# Shaping a minibinder against Caulobacter PilZ

The starting design was a 92-residue minibinder that laid one of its strands alongside a strand of its target, the pilus assembly protein PilZ from Caulobacter. All structures and outcomes described here came from computation, not from experiments.

Target sequence: MQNPGKVLCGVFAWDCIVRDQSDTGLRIQMLSSATPPGGFQLVDLATGYAHDVRVIWQKDRELGLRIIRSHDLRGLAPAALQTAKRIWQAGQGRVSAS

Starting binder: QLYYLARVRLYFNAEDEDEIDDEEEYSGMHFDAYFEEDEFKSVLKEIKEQAKKILKQKGKKYAIFKITLMEYDDETGEPEFEKTDLIYKVKQ

Predicted starting complex, target first:
Amino acid sequence: MQNPGKVLCGVFAWDCIVRDQSDTGLRIQMLSSATPPGGFQLVDLATGYAHDVRVIWQKDRELGLRIIRSHDLRGLAPAALQTAKRIWQAGQGRVSAS
Amino acid sequence: QLYYLARVRLYFNAEDEDEIDDEEEYSGMHFDAYFEEDEFKSVLKEIKEQAKKILKQKGKKYAIFKITLMEYDDETGEPEFEKTDLIYKVKQ
């Protein structure tokens, strides 16, 4: 799995790659040396889901995450998901099936 | 309603704004900020603070950072044509 993602921290977003997903967890790789907080929102640009997550472990740029809640961004988004939806929408032109 | 993406690129090897070469001097590090028009001043302040944190984390004394600002339409989520670059030198 190599889904492009964004780690949303306050007003900032950082690029990552979603490497693995299970029913309860995610493993991501950060594309920068930024250190995210212990909890954040992860936008999966390929699936259109935003996940509220908590960091379980970190090794180098790799994070193991517990999924607290998942949100489908494809429909109407409440105010708490507006930034995540804007990030996903801005990324739609960059995802190619070719 | 319009919203904005600010992509902040950091250049650790450039000494002033005139020496930036995106192809040769890009550090490979950037971060994004998403905000509405009335949040611009506060977000710019947060961007400068974040850049200083990155300088400390990387052990660098200064960097040039380039903020590329784009407008997006809330209804389509597509980027608008207008693009603006702001360039600042940041030091610890």

On the binder's second strand, Asp32 and Tyr34 made backbone hydrogen bonds with the target's Ala13 and Val11. Binder residues Phe31 and Ala33, together with the second helix, covered the target's aromatic pair, Phe12 and Trp14. Salt bridges joined binder Asp32 to target Lys6, and binder Glu36 and Asp74 to Arg86 on a target helix.

Each variant was built on, and compared with, the best design so far, called the template.

## The paired strand and its surroundings

The variant E36N+I54T+G77P was predicted to bind more weakly. No reliable pose emerged, so only the old contacts offered clues. Binder Glu36 had bridged to target Arg86, Ile54 had rested on target Trp14, and Gly77 had grazed target Gln89. Lost charge, a smaller and more polar helix residue, or proline's rigidity could each have contributed.

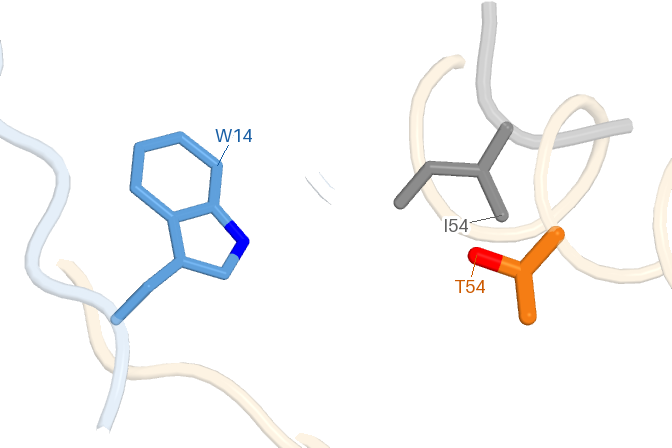
I54T beside target Trp14, with the old side chain in gray, the new one in orange and the target in blue. Here and below, any dashes link polar atoms that lie close in one sampled model; the text counts only contacts that most of the models share.

Y3F left predicted binding about the same and was not kept. With or without its hydroxyl, this ring on the binder's first strand lay against target Arg86, suggesting that the hydroxyl mattered little.

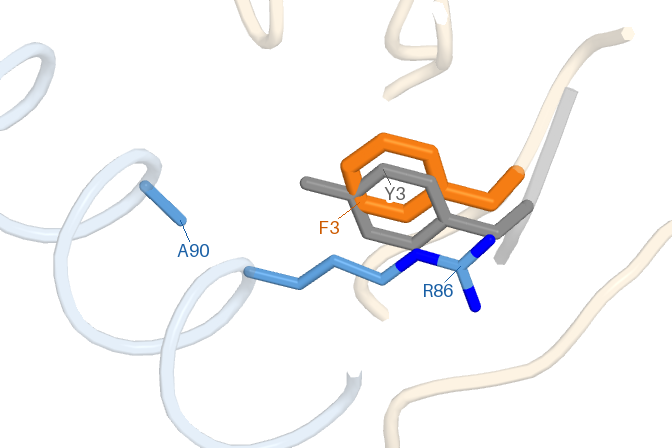
Y3F with target Arg86 and Ala90.

D32L+Y34I+D74I was computed to be strongly unfavorable, and the complex could not be modelled with confidence. The mutations removed the acidic partners of target Lys6 and Arg86, along with the ring that had contacted target Ala13 and Ile87. Aliphatic side chains cannot replace salt bridges, which was plausibly part of the cost.

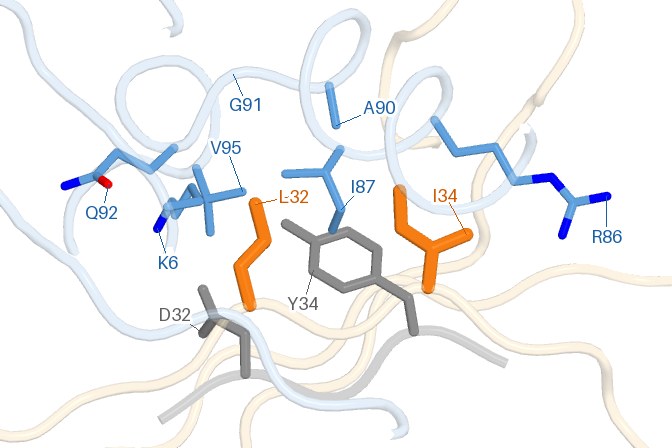
D32L and Y34I with target residues including Lys6, Arg86 and Ile87.

F31N+A33M+G77L was a far poorer predicted binder, again with an uncertain pose. Binder Phe31 had lain against target Phe12 and Trp14, a surface that a small, polar asparagine would cover poorly. Methionine at binder position 33 might also have crowded target Phe12, and the leucine's effect could not be separated.

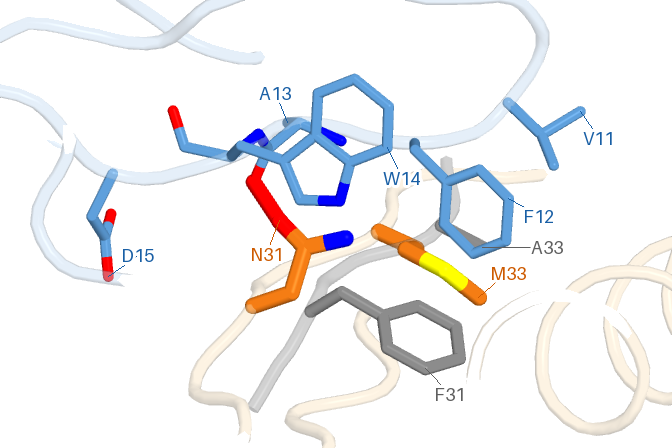
F31N and A33M alongside the target stretch from Val11 to Asp15.

## Around the aromatic patch

E46L was predicted to bind more tightly and became the template. On the binder's second helix, Glu46 had pressed against target Phe12, whereas leucine only brushed target Val11 and Phe12. The benefit may therefore have come from removing a charge beside a nonpolar surface rather than from closer packing. Elsewhere, binder Arg7 gained a salt bridge to target Asp15, and binder Lys58 no longer sat near the similarly charged target Arg61.

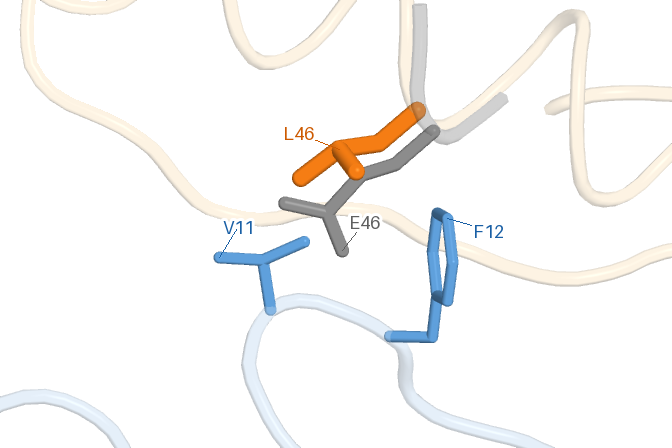
E46L next to target Val11 and Phe12.

The predicted effect of Y3L+R7F+E36L was strongly negative. In the template, binder Tyr3 and Glu36 had both engaged target Arg86, while Arg7 had paired with target Asp15 despite lying near target Lys6. The new contacts could not be established, but neither phenylalanine nor leucine could have preserved those salt bridges.

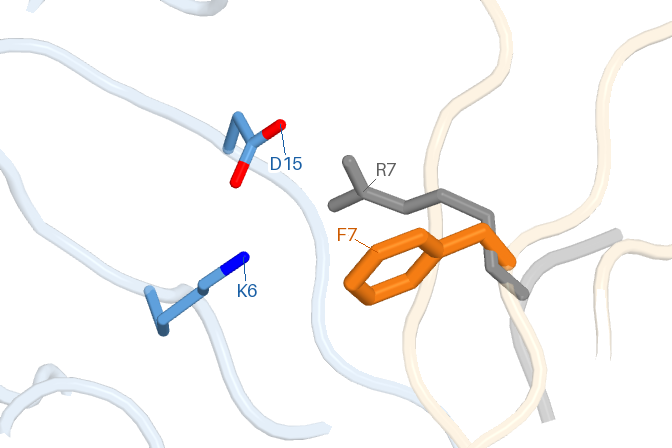
R7F with target Lys6 and Asp15.

A33V+Q50M+K58H was computed to be unfavorable. The binder's Val33 touched target Val11 as well as Phe12, its Met50 stayed on the aromatic pair, and its His58 retained a hydrogen bond to target Ser33. However, binder Ile47 lost contact with target Phe12, hinting that the new side chains had disturbed the fit around that ring.

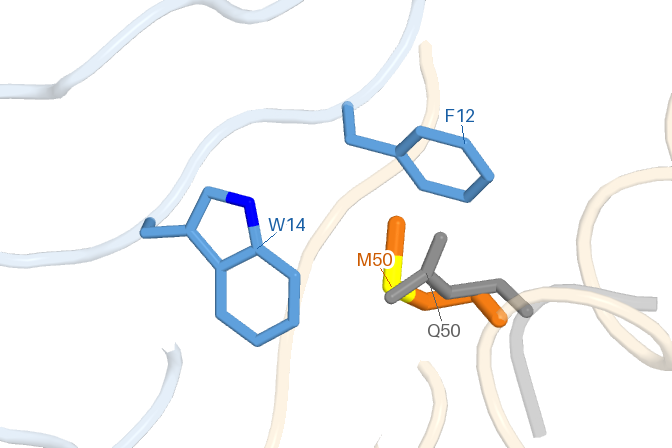
Q50M against target Phe12 and Trp14.

## From Arg86 and the target's tail back to Phe12

D74Y was predicted to bind more weakly. The binder's loop aspartate had formed a salt bridge with target Arg86, and tyrosine merely leaned against that arginine. As a lone mutation, it gave fairly direct evidence that negative charge served this position better than an aromatic ring.

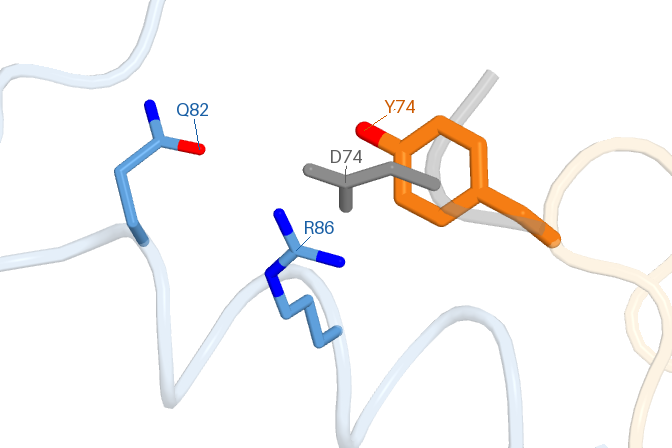
D74Y near target Gln82 and Arg86.

Y3F+E36G+P79L was a better predicted binder, and all three mutations were carried forward. Pro79, on the binder's fourth strand, had scarcely reached target Val95. Leucine packed against it and made backbone hydrogen bonds with Arg94 and Ser96 in the target's tail, while binder Thr76 and Glu78 also gained contacts there. Proline lacks a backbone NH, so replacing it plausibly allowed this pairing.

Meanwhile, binder Phe3 reached target Ala90 as well as Arg86, and Gly36 gave up the salt bridge to that arginine. Y3F alone had been neutral earlier, but the individual shares of this gain remained unresolved.

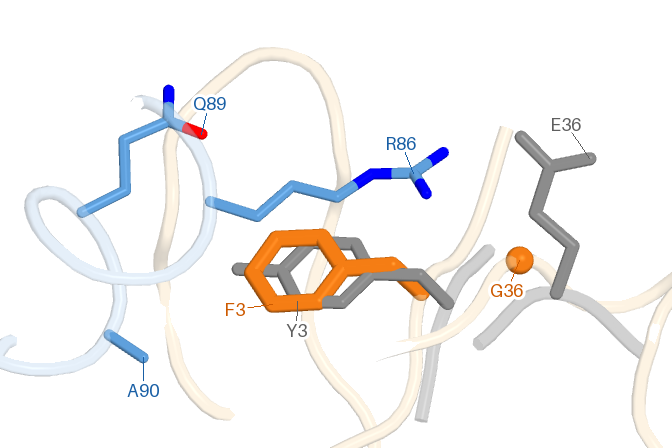
Y3F and E36G with target Arg86, Gln89 and Ala90.

F31M+L46V had a large negative predicted effect. Binder Met31 still contacted target Phe12 and Trp14, and Val46 contacted target Phe12, as Leu46 did in this template. Those local contacts did not explain the drop, although methionine might have fitted the aromatic pair less well than a flat ring. Farther away, binder Thr76 and Glu78 lost their hold on the target's tail.

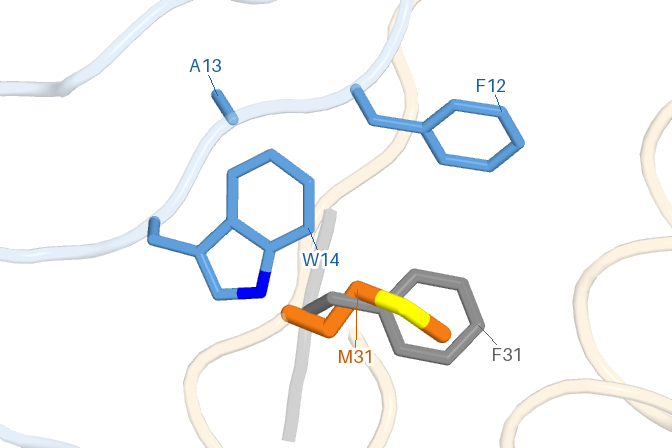
F31M beside target Phe12, Ala13 and Trp14.

## Acidic contacts and the second strand

V8I+E25K+D74E was computed to be favorable and became the template. Binder Glu74 kept the salt bridge to target Arg86 and added a hydrogen bond involving the backbone with target Gln89, while binder Tyr34 also settled against target Arg86. Glutamate's extra reach may have suited this loop. Binder positions 8 and 25 had no persistent target contact before or after, though indirect contributions remained possible.

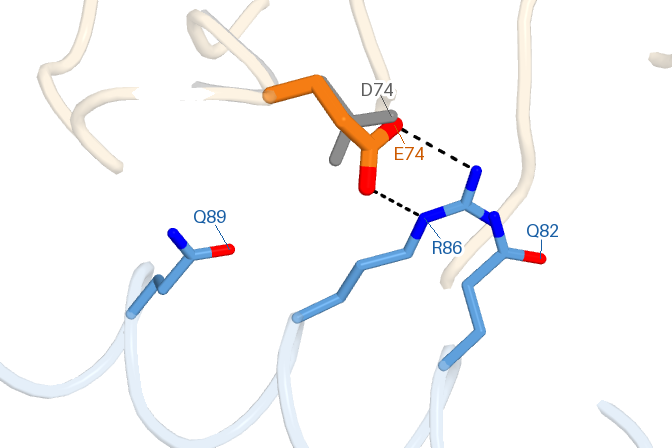
D74E with target Gln82, Arg86 and Gln89.

D22N+D32E made no appreciable difference to predicted binding, so the template stayed. Like the aspartate before it, binder Glu32 bridged to target Lys6, bonded to the backbone of target Ala13 and lay near the negative charge of target Asp15. Either acid seemed acceptable there. Binder loop position 22 remained outside the interface.

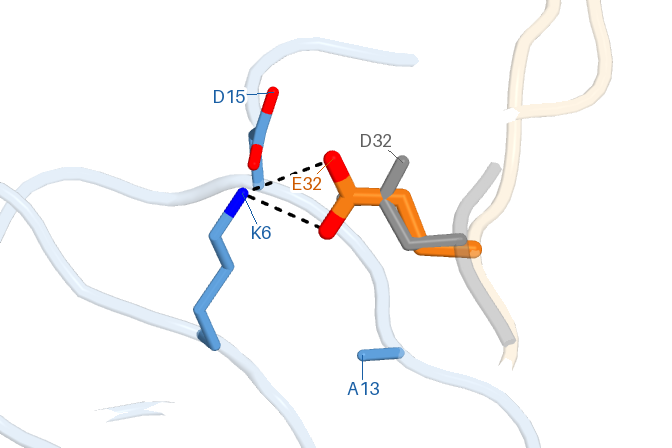
D32E among target Lys6, Ala13 and Asp15.

H30Y+A33M+Y34Q was predicted to bind much more weakly and yielded no trustworthy pose. Binder His30 had hydrogen-bonded to target Asp15, Ala33 had sat against target Phe12, and Tyr34 had contacted target Ala13, Arg86 and Ile87. Both variants containing A33M fared badly, consistent with limited room there, but each also removed an aromatic residue from the interface.

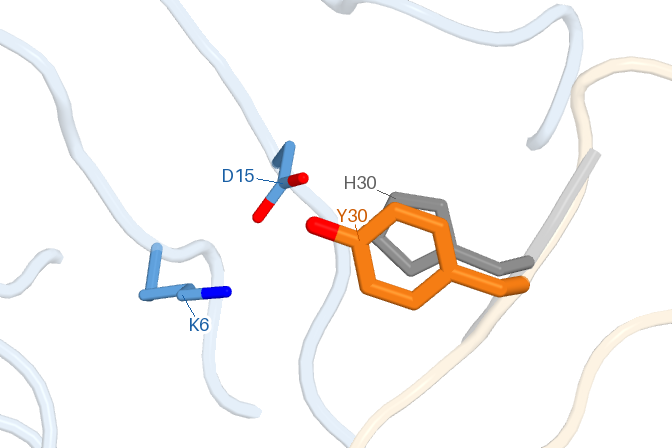
H30Y near target Lys6 and Asp15, with the variant superimposed on the earlier design's pose.

## Binder loops and the interface rim

G36D+E74W+E75L was a much poorer predicted binder. Binder Asp36 restored a salt bridge to target Arg86, but Trp74 lost the one from its own position and only skimmed target Gln89. Binder Leu75 lost even the faint contact its predecessor had with that glutamine. Packing also disappeared between binder Tyr34 and target Arg86, and between binder Glu78 and the target's tail. An acid at position 36 apparently could not compensate for these losses.

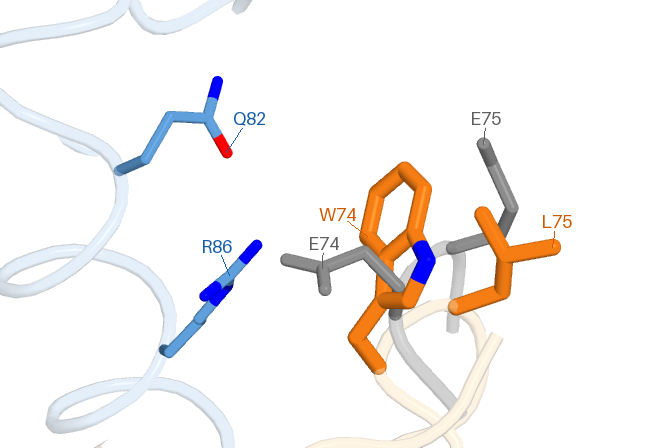
E74W and E75L with target Gln82 and Arg86.

The predicted effect of R7K+D18E+M29I was positive, making it the new template. Binder Arg7, by then without its salt bridge, had sat near the positive target Lys6, whereas lysine made no consistent contact, possibly easing repulsion. Binder Met29 had grazed target Ser33, and isoleucine lightly touched target Trp14 and Ser32 too. Binder position 18 stayed out of contact, and Leu46 stopped packing against target Phe12. These small shifts offered no firm explanation.

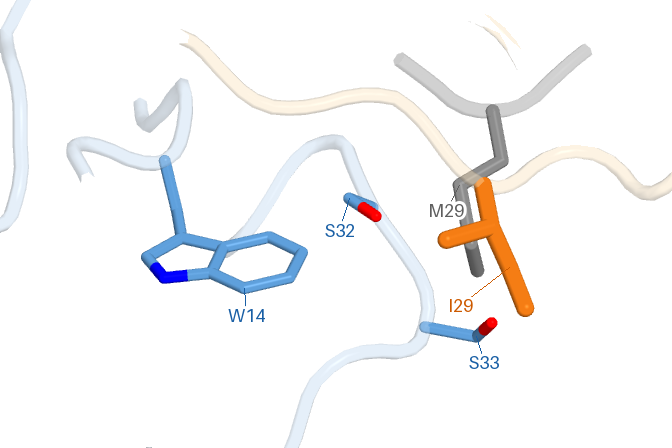
M29I beside target Trp14, Ser32 and Ser33.

D16R+D21K was predicted to bind more tightly and was kept. Neither binder position, 16 in a loop or 21 in the first helix, steadily touched the target before or after, so contacts did not explain the gain. Replacing acids with bases might have relieved repulsion within this very acidic stretch of the binder.

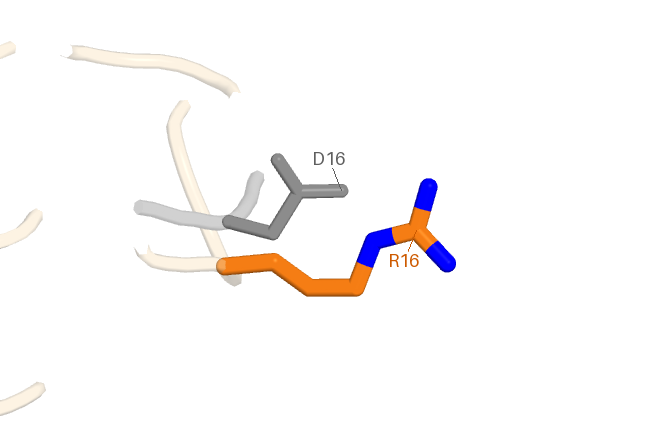
D16R, with no target residue close enough to be drawn.

## What PilZ wants from a binder

That variant was the best overall and a far better predicted binder than the start, with a confidently modelled interface. It carried Y3F+R7K+V8I+D16R+D18E+D21K+E25K+M29I+E36G+E46L+D74E+P79L.

Final binder: QLFYLAKIRLYFNAEREEEIKDEEKYSGIHFDAYFGEDEFKSVLKLIKEQAKKILKQKGKKYAIFKITLMEYDEETGELEFEKTDLIYKVKQ

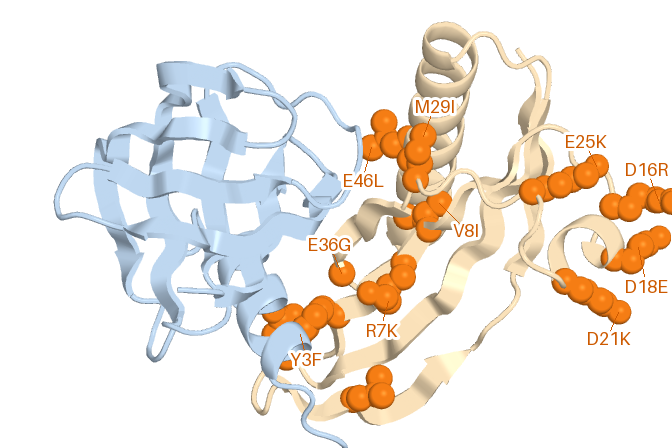
The final complex, with the target in pale blue, the binder in pale orange and side chains that differ from the start as orange spheres.

The predictions favored keeping the chemistry of the binder's second strand: His30 facing target Asp15, Phe31 on the aromatic pair, an acid at 32 for target Lys6, a small Ala33, and Tyr34 against target Arg86 and Ile87. Much of that evidence came from combined mutations. Binder Ile47 and Gln50 completed the cover over target Phe12, and leucine was preferred to glutamate at binder position 46.

At target Arg86, the predictions favored an acid at binder position 74, with either phenylalanine or tyrosine at 3, while the acid at 36 appeared dispensable once the target's tail was engaged. Pairing with that tail accompanied Leu79 in the binder, which offered a backbone NH and a nonpolar side chain for target Val95. Less negative charge at binder positions 16 and 21 was also favored. Binder position 7 remained unsettled, since Lys7 lay near target Lys6 in the final model.

The changes to avoid, by these predictions, were combinations that stripped rings from the binder's second strand or enlarged its Ala33, and hydrophobic replacements for the acid at binder position 74.